The starting design is a 92-residue helical minibinder set against Type III secretion specific chlamydia chaperone 2, from Parachlamydiaceae. All structures and binding outcomes here are computed, not measured.

Target sequence: MKSDEEQIKKAVESLGEQLKNDASQEKNVTQLADEFFKNGHMPKDLLNLSDQQVEGLYAQGYNFYQTGRYKDAVQVFRLLIMLNANEAKYILGLASCFHMMKEYKNAVDTYTICCVLDPENPIPYYHMSDCFVAMKDSYSTIIALEMAIKRAGSKPEFQMLKDRALLTIKHLQEEIKDTIKAEK

Starting binder sequence: MRKRRGGGDDLLDDIIEPKARPLLRGVLAWYKSLDPDISRDPRLQKYVVAFGVSILDVINYPEQRLFYAAIAAYSLGKTISIYKELKRRLRR

Backbone model:
């Protein structure tokens, strides 16, 4: 624990020193990074965007996603997150784009980040399970589905999700039992 | 796999990129282990998220890696600062 914290501190210091040296060659990037670092402001404050303009940008990202333009949608959600990192729907949108592009490691990590902002939402956990199925990781699939079921609780809007999760867990557990029997 | 190496990009690829996903997963695992009274603080959540997404950008966008590494480093620094403040308040 102290060793991990010390390593993180050294990594932060090393990155900071390297950025000062390299940033002198990219003044626009250096200036934007300085505003982000020194003032603590989000980039949307620097760009003076209204909440309405940000929602319009979200609608564009959503439309790209709905029409299968996932790489374009990724760029919009990345910008939205840079403008406001505390909006869970932007993180979920980014994760969904990686998921549809079959970038499952990126999708799982992005769904996990989404759970930081919205820990009681079962949706990211359920989607992580789909990613783990695609990666053929049955153990992680079951864990993710159990987390989704726990978050769904007795909420009626999640009953179908919960039913599907329980069926998948049962199937995977039977598969694991059959594999163990075959090895014995 | 990374196989196109030149001067400055090689150094960044050898140092930053191979450690990025393990660092991301390590910080997220650390965050999940926290007392809910600490982990649910909105300021802490925001900077953990900013760190996480910036590291994904380091992994996925090598041409802008230094910019996203800067955001990640700042966000992690704020994460640690806020965590220490919150932990101090809980210990009294």
């Amino acid at each position: 624990m102290k060793s991990d914290e010390e390593q993180i501190k050294k990594a932060v210091e090393s990155l900071g020193e390297q950025l000062k040296n390299d940033a002198s060659q990219e003044k626009n990037v250096t200036q934007l990074a300085d505003e982000f670092f020194k003032n603590g402001h989000m980039p949307k404050d620097l760009l003076n965007l209204s909440d309405q303009q940000v929602e319009g940008l979200y609608a564009q990202g959503y439309n790209f996603y709905q029409t299968g333009r996932y790489k374009d949608a990724v760029q919009v959600f990345r910008l939205l997150i840079m403008l406001n990192a505390n909006e869970a729907k932007y993180i979920l949108g980014l994760a969904s784009c990686f998921h549809m592009m079959k970038e499952y490691k990126n999708a799982v990590d992005t769904y996990t980040i989404c759970c930081v902002l919205d820990p009681e939402n079962p949706i990211p956990y359920y989607h992580m399970s789909d990613c783990f199925v695609a990666m053929k990781d049955s153990y992680s699939t079951i864990i993710a589905l159990e987390m989704a079921i726990k978050r769904a609780g007795s909420k009626p809007e999640f009953q179908m999700l919960k039913d599907r999760a329980l069926l998948t867990i049962k199937h995977l557990q039977e598969e694991i039992k059959d594999t163990i029997k075959a090895e014995k | 796999m990374r196989k196109r190496r030149g001067g400055g990009d090689d150094l960044l690829d050898d140092i930053i990129e191979p450690k990025a996903r393990p660092l991301l997963r390590g910080v997220l695992a650390w965050y999940k282990s926290l007392d809910p009274d600490i982990s649910r603080d909105p300021r802490l959540q925001k900077y953990v998220v900013a760190f996480g997404v910036s590291i994904l950008d380091v992994i996925n966008y090598p041409e802008q890696r230094l910019f996203y590494a800067a955001i990640a480093a700042y966000s992690l620094g704020k994460t640690i600062s806020i965590y220490k403040e919150l932990k101090r308040r809980l210990r009294r």

Binder helices 1 and 3 lie across a largely helical surface, where L28, V49, V53 and L56 cover a mostly nonpolar patch including target I81, A85, I91, I113, V116 and L117. Around it are salt bridges, from binder R21 and R25 to target D109, from R40 to target E120, and from D57 to target R78. Helix 4 rests against the target's N-terminal region.

## Step 1: K46Y and V53I

Both changes fall in helix 3, where K46 grazes target A85 and N86, and V53 sits against target I81 and I113. The variant is predicted to bind worse than the start, which remains the running best.

Y46 contacts target F37, A85 and N86, hydrogen-bonds to the backbone of G40 and makes a backbone hydrogen bond with N86, while I53 keeps the valine's partners. The added contacts do not explain the loss, and neither change can be singled out.

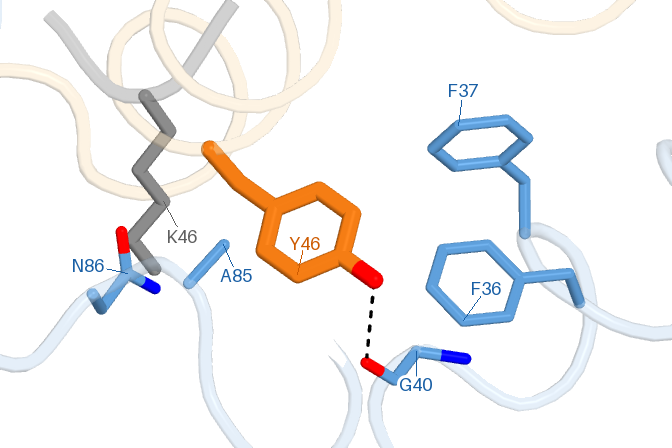
K46Y, with the old side chain in gray, the new one in orange, and target F36, F37, G40, A85 and N86 in blue. Only one of the repeated predictions is pictured each time, with dashes for its possible hydrogen bonds; the text counts only contacts that most of the models share.

## Step 2: Q45F and Q64D

Q45, in helix 3, leans on target V116 and hydrogen-bonds to its backbone, whereas the loop residue Q64 has no consistent partner. Together the changes are predicted to impair binding severely, and both are dropped.

The variant cannot be placed reliably on the target. Phenylalanine cannot supply the glutamine's side-chain hydrogen bond, which is a plausible cause, but the new charge at position 64 may also matter.

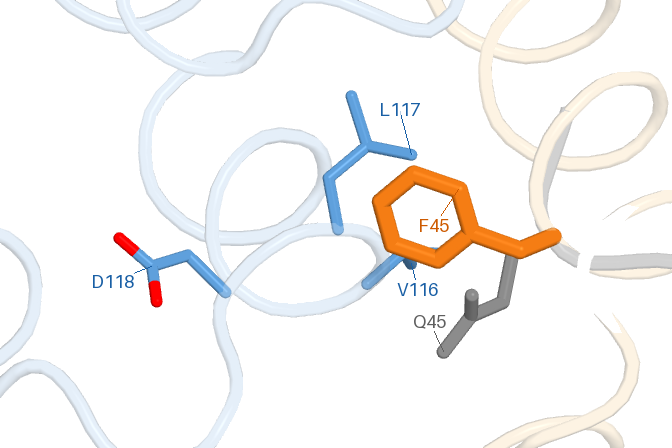
Q45F, overlaid on the earlier design's pose, beside target V116, L117 and D118.

## Step 3: Y68L

From helix 4, Y68 hydrogen-bonds to target R78. Leucine here is predicted to destabilize the complex, so the tyrosine stays.

L68 makes no lasting contact, although binder L56 picks up target D109. The shorter, aliphatic side chain probably fails to reach a surface that a large aromatic one can engage.

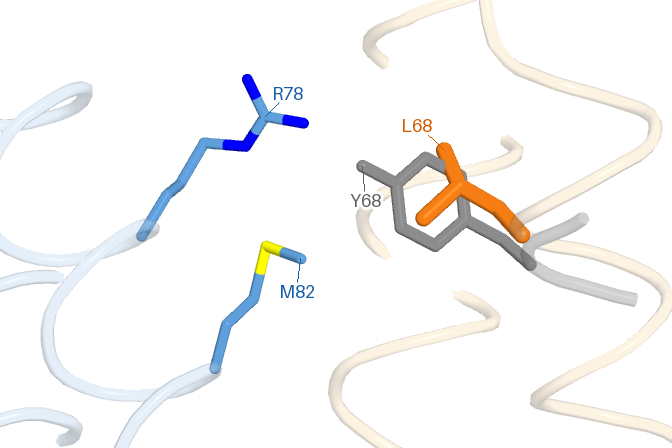
Y68L, shown with target R78 and M82.

## Step 4: A70P

A70, also in helix 4, only brushes target A33. Proline is predicted to leave binding essentially unchanged, and it is not carried forward.

The binder shifts, bringing P70 against target V29. Binder K32 gains target T112, and K46 and A50 gain target F37, while V49 loses target A85. Proline often strains a helix, so any such cost appears to be small or offset by the repacking.

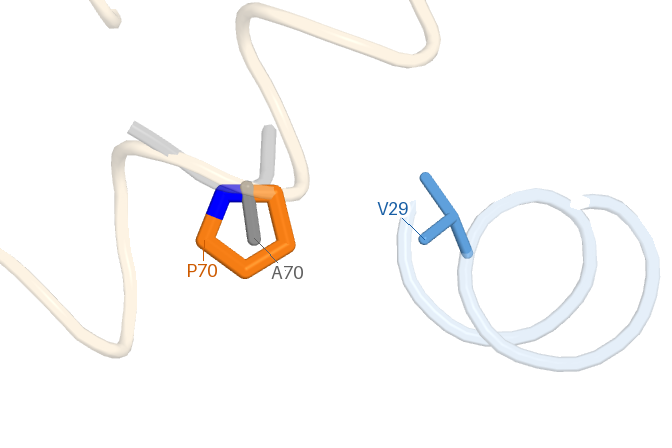
A70P near target V29, with the old binder superimposed on the new pose.

## Step 5: V49L

V49 projects from helix 3 into a cluster of target A85, I91, I113, V116 and L117. With leucine in its place, the design is predicted to bind far worse, and valine is retained.

No trustworthy arrangement of the complex emerges. Leucine is only one carbon larger, but it branches farther from the backbone, and the likely reading is that this site is too snug for that shape.

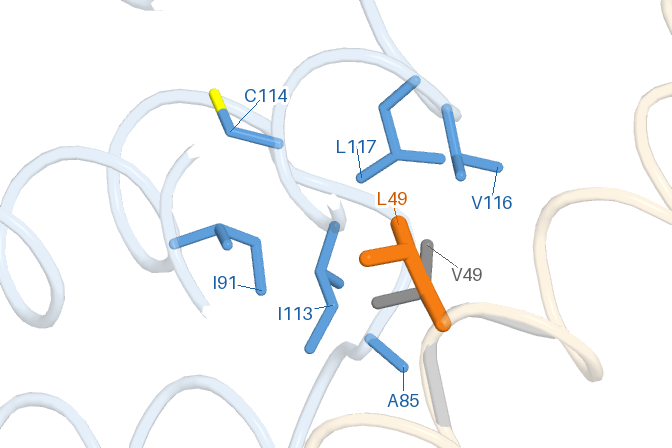
V49L, placed on the earlier design's pose, among target A85, I91, I113, C114, V116 and L117.

## Step 6: L28Y

In helix 1, L28 lies against target T112 and I113. The change is predicted to destabilize the complex greatly, leaving the start as the running best.

The binder's position becomes too uncertain to assign contacts. A rigid ring with a polar tip may simply not fit where the two helices meet.

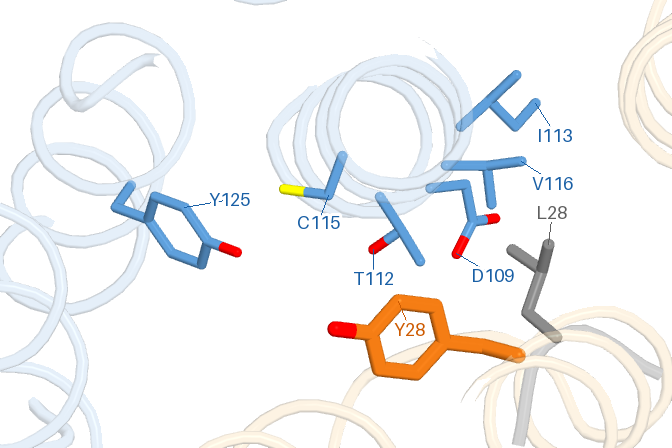
L28Y with target D109, T112, I113, C115, V116 and Y125.

## Step 7: V49W and Q64E

This step alters V49, in its nonpolar cluster around target I91 and I113, along with Q64, which has no regular contact. The pair is predicted to impair binding heavily and is set aside.

There is no dependable bound structure to inspect. Since leucine alone is poorly tolerated at position 49, crowding by tryptophan is the natural suspect, though the glutamate's share is unknown.

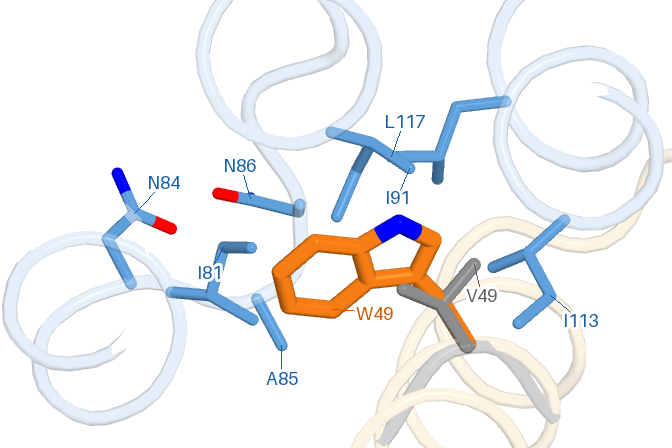
V49W, overlaid on the earlier design's pose, with surrounding target residues including I81, A85, I91, I113 and L117.

## Step 8: Y31V

Y31, in helix 1, rests on target V116. Valine is predicted to improve binding, and this variant becomes the running best.

V31 only skims V116, and the binder settles differently. Binder K32 now meets target V116 and R40 meets target P119, while Q45, V48 and V49 give up their packing against V116. The contacts alone show no obvious gain, but removing the bulky ring may let the helices seat more comfortably.

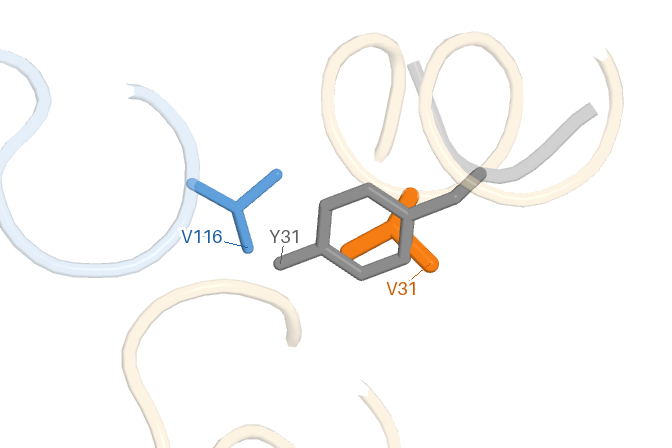
Y31V next to target V116.

## Step 9: G52V

In the running best, which now carries Y31V, G52 of helix 3 is just within reach of target I113. The valine variant is predicted to bind much worse, so glycine is kept.

V52 does pack against I113, but the binder moves. R40 loses its packing with target P119, V53 loses target I81, and L56 trades target T110 for N106. The new side chain seems to act as a wedge where glycine allows a close approach.

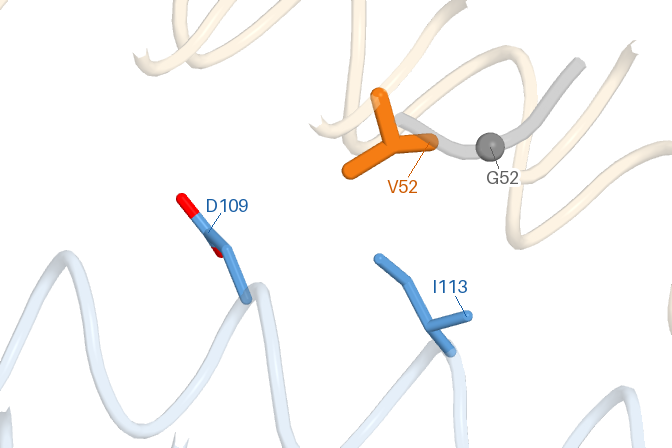
G52V alongside target D109 and I113.

## Step 10: L28Y

L28, the helix 1 leucine facing target T112 and I113, is changed to tyrosine again, now with the smaller V31 a turn away. This is predicted to impair binding sharply, and the running best stands.

Once more the binder finds no well-defined placement. Trimming position 31 does not rescue the tyrosine, which suggests that the difficulty is local to position 28.

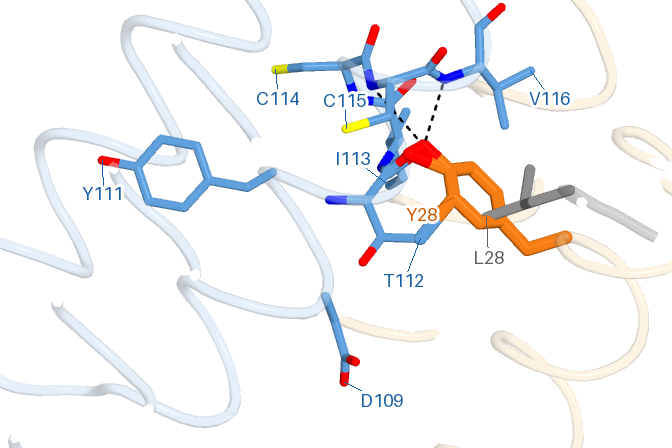
L28Y beside a stretch of the target that includes D109, T112, I113 and V116.

## Step 11: V49Y and Y74A

V49 now contacts target A85, I91, I113 and L117, while Y74 in helix 4 lies on target F37. Changing both is predicted to destabilize the complex severely, and neither change is kept.

The modelled placement is too doubtful to interpret. The result agrees with a size limit at position 49, although losing the aromatic packing at 74 could contribute.

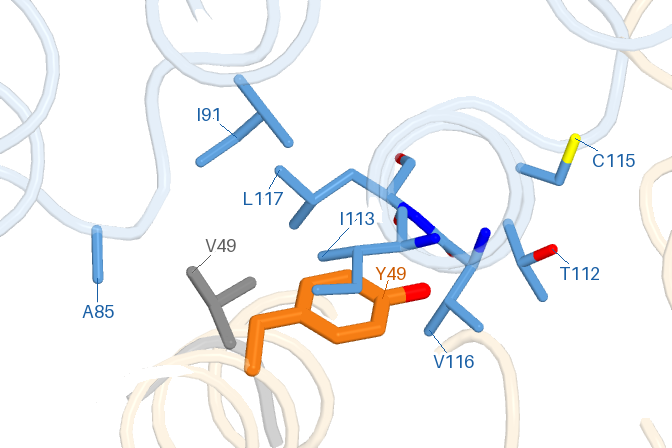
V49Y, set on the earlier design's pose, among target residues including A85, I91, I113, V116 and L117.

## Step 12: R25K and I71T

R25 in helix 1 both packs against target D109 and forms a salt bridge with it, and I71 in helix 4 currently touches target F37. This variant is predicted to bind worse than the running best and goes no further.

In a shifted pose, K25 keeps the salt bridge but not the packing, T71 touches target F36 and F37, and binder L23 reaches target V12. Lysine may cover the aspartate less well, or threonine may be too polar for the phenylalanines; the step cannot separate the two.

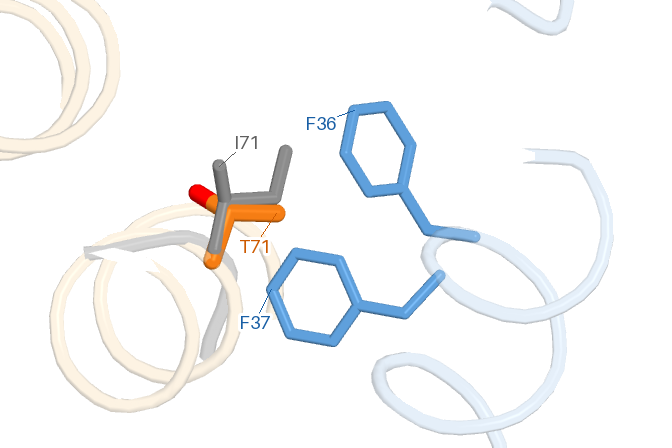
I71T with target F36 and F37, the old binder superimposed on the new pose.

## Step 13: L66M

L66 in helix 4 has no persistent contact with the target. Methionine is predicted to impair binding, so leucine remains.

The pose moves, with M66 meeting target L19, D22 and Q25. Binder L23 gains target A11, and V27 and W30 gain target I8. These additions do not account for the result, but they show that more contact with the N-terminal region need not help.

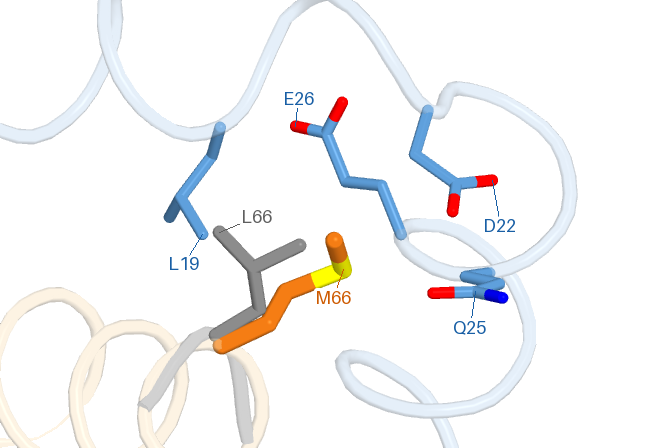
L66M with target L19, D22, Q25 and E26, the old binder overlaid on the new pose.

## Step 14: D37R and R92Q

Neither D37 in helix 2 nor R92 at the binder's C-terminus holds a contact with the target. The two changes are predicted to stabilize the complex, and both join Y31V in the running best.

The pose shifts, yet neither new residue engages the target, so direct contacts offer no explanation. Longer-range electrostatics or an effect on the binder's own fold is possible, and the credit belongs to the pair.

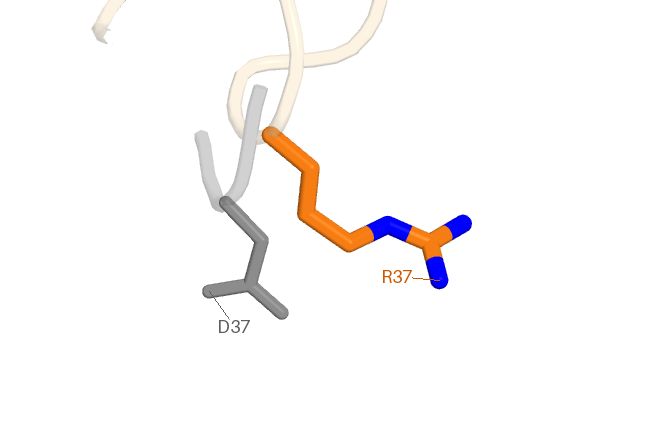
D37R, with no target residue near enough to be drawn.

## Step 15: Y68W

Y68 of helix 4, still hydrogen-bonded to target R78, becomes tryptophan. The variant is predicted to bind about as well as the running best, which keeps its tyrosine.

As the binder shifts, W68 exchanges the hydrogen bond for packing against target M82. Taken with Y68L, this suggests that the position needs a side chain large enough to reach the target, and that either interaction can serve.

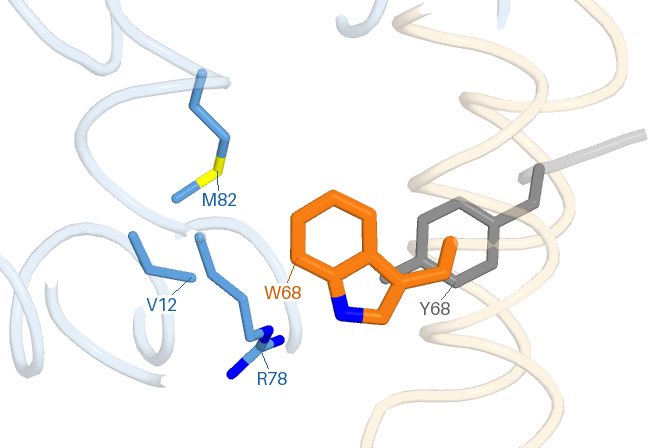
Y68W with target V12, R78 and M82.

## Step 16: A50I

A50 in helix 3 sits against target F37 in the running best. Isoleucine is predicted to improve binding and is carried forward.

I50 contacts target M82 and A85, while binder V53 gains target L94 and Y61 adds a hydrogen bond to target R78. The larger branched side chain probably fills spare room at the edge of the nonpolar patch.

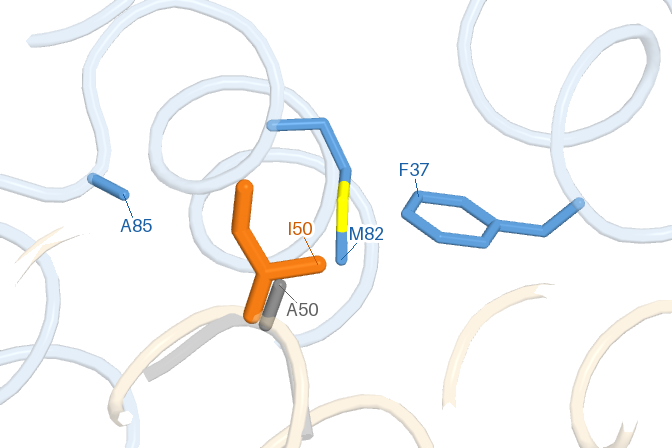
A50I with target F37, M82 and A85.

## The resulting design

The best design overall carries Y31V, D37R, A50I and R92Q. It is predicted to bind far better than the start, and its interface is modelled with confidence.

Final binder sequence: MRKRRGGGDDLLDDIIEPKARPLLRGVLAWVKSLDPRISRDPRLQKYVVIFGVSILDVINYPEQRLFYAAIAAYSLGKTISIYKELKRRLRQ

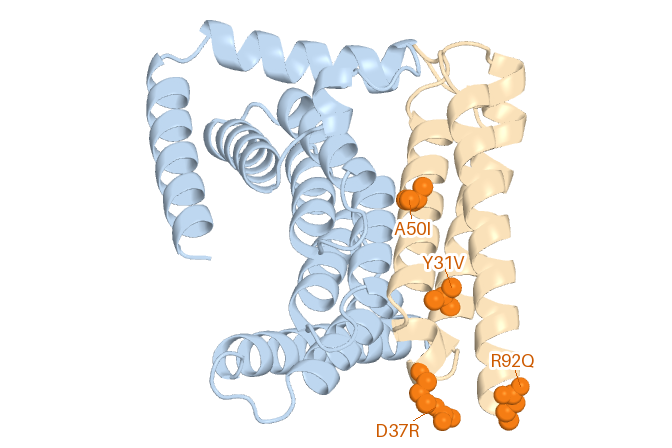
The whole final complex, with the target in pale blue, the binder in pale orange and the side chains that differ from the start as orange spheres.

## What this target wants

The predictions favor a closely fitted aliphatic core on binder helices 1 and 3. That means leucine at 28 against target T112, I113 and V116, valine at 49 among target A85, I91, I113 and L117, and isoleucine at 50 on target M82 and A85, with V53 alongside on target I81 and L94. Glycine is preferred to valine at 52, and valine to tyrosine at 31.

Around that core, the best model keeps a polar rim. Binder R21 and R25 pair with target D109, R40 with target E120, and D57 with target R78. Hydrogen bonds run from Q45 to the target backbone at V116 and L117, from N60 to target N106, and from Y61 to target Q75 and R78. None of these is varied alone, so their individual worth is uncertain. At 68, a large aromatic residue, tyrosine or tryptophan, is favored over leucine.

The main thing to avoid is extra bulk at 28, 49 and 52, where every enlarged variant is predicted to bind far worse. Added contact with the target's N-terminal region brings no predicted benefit in these variants either. Position 50, facing target M82 and A85, is where a larger nonpolar side chain is predicted to pay off.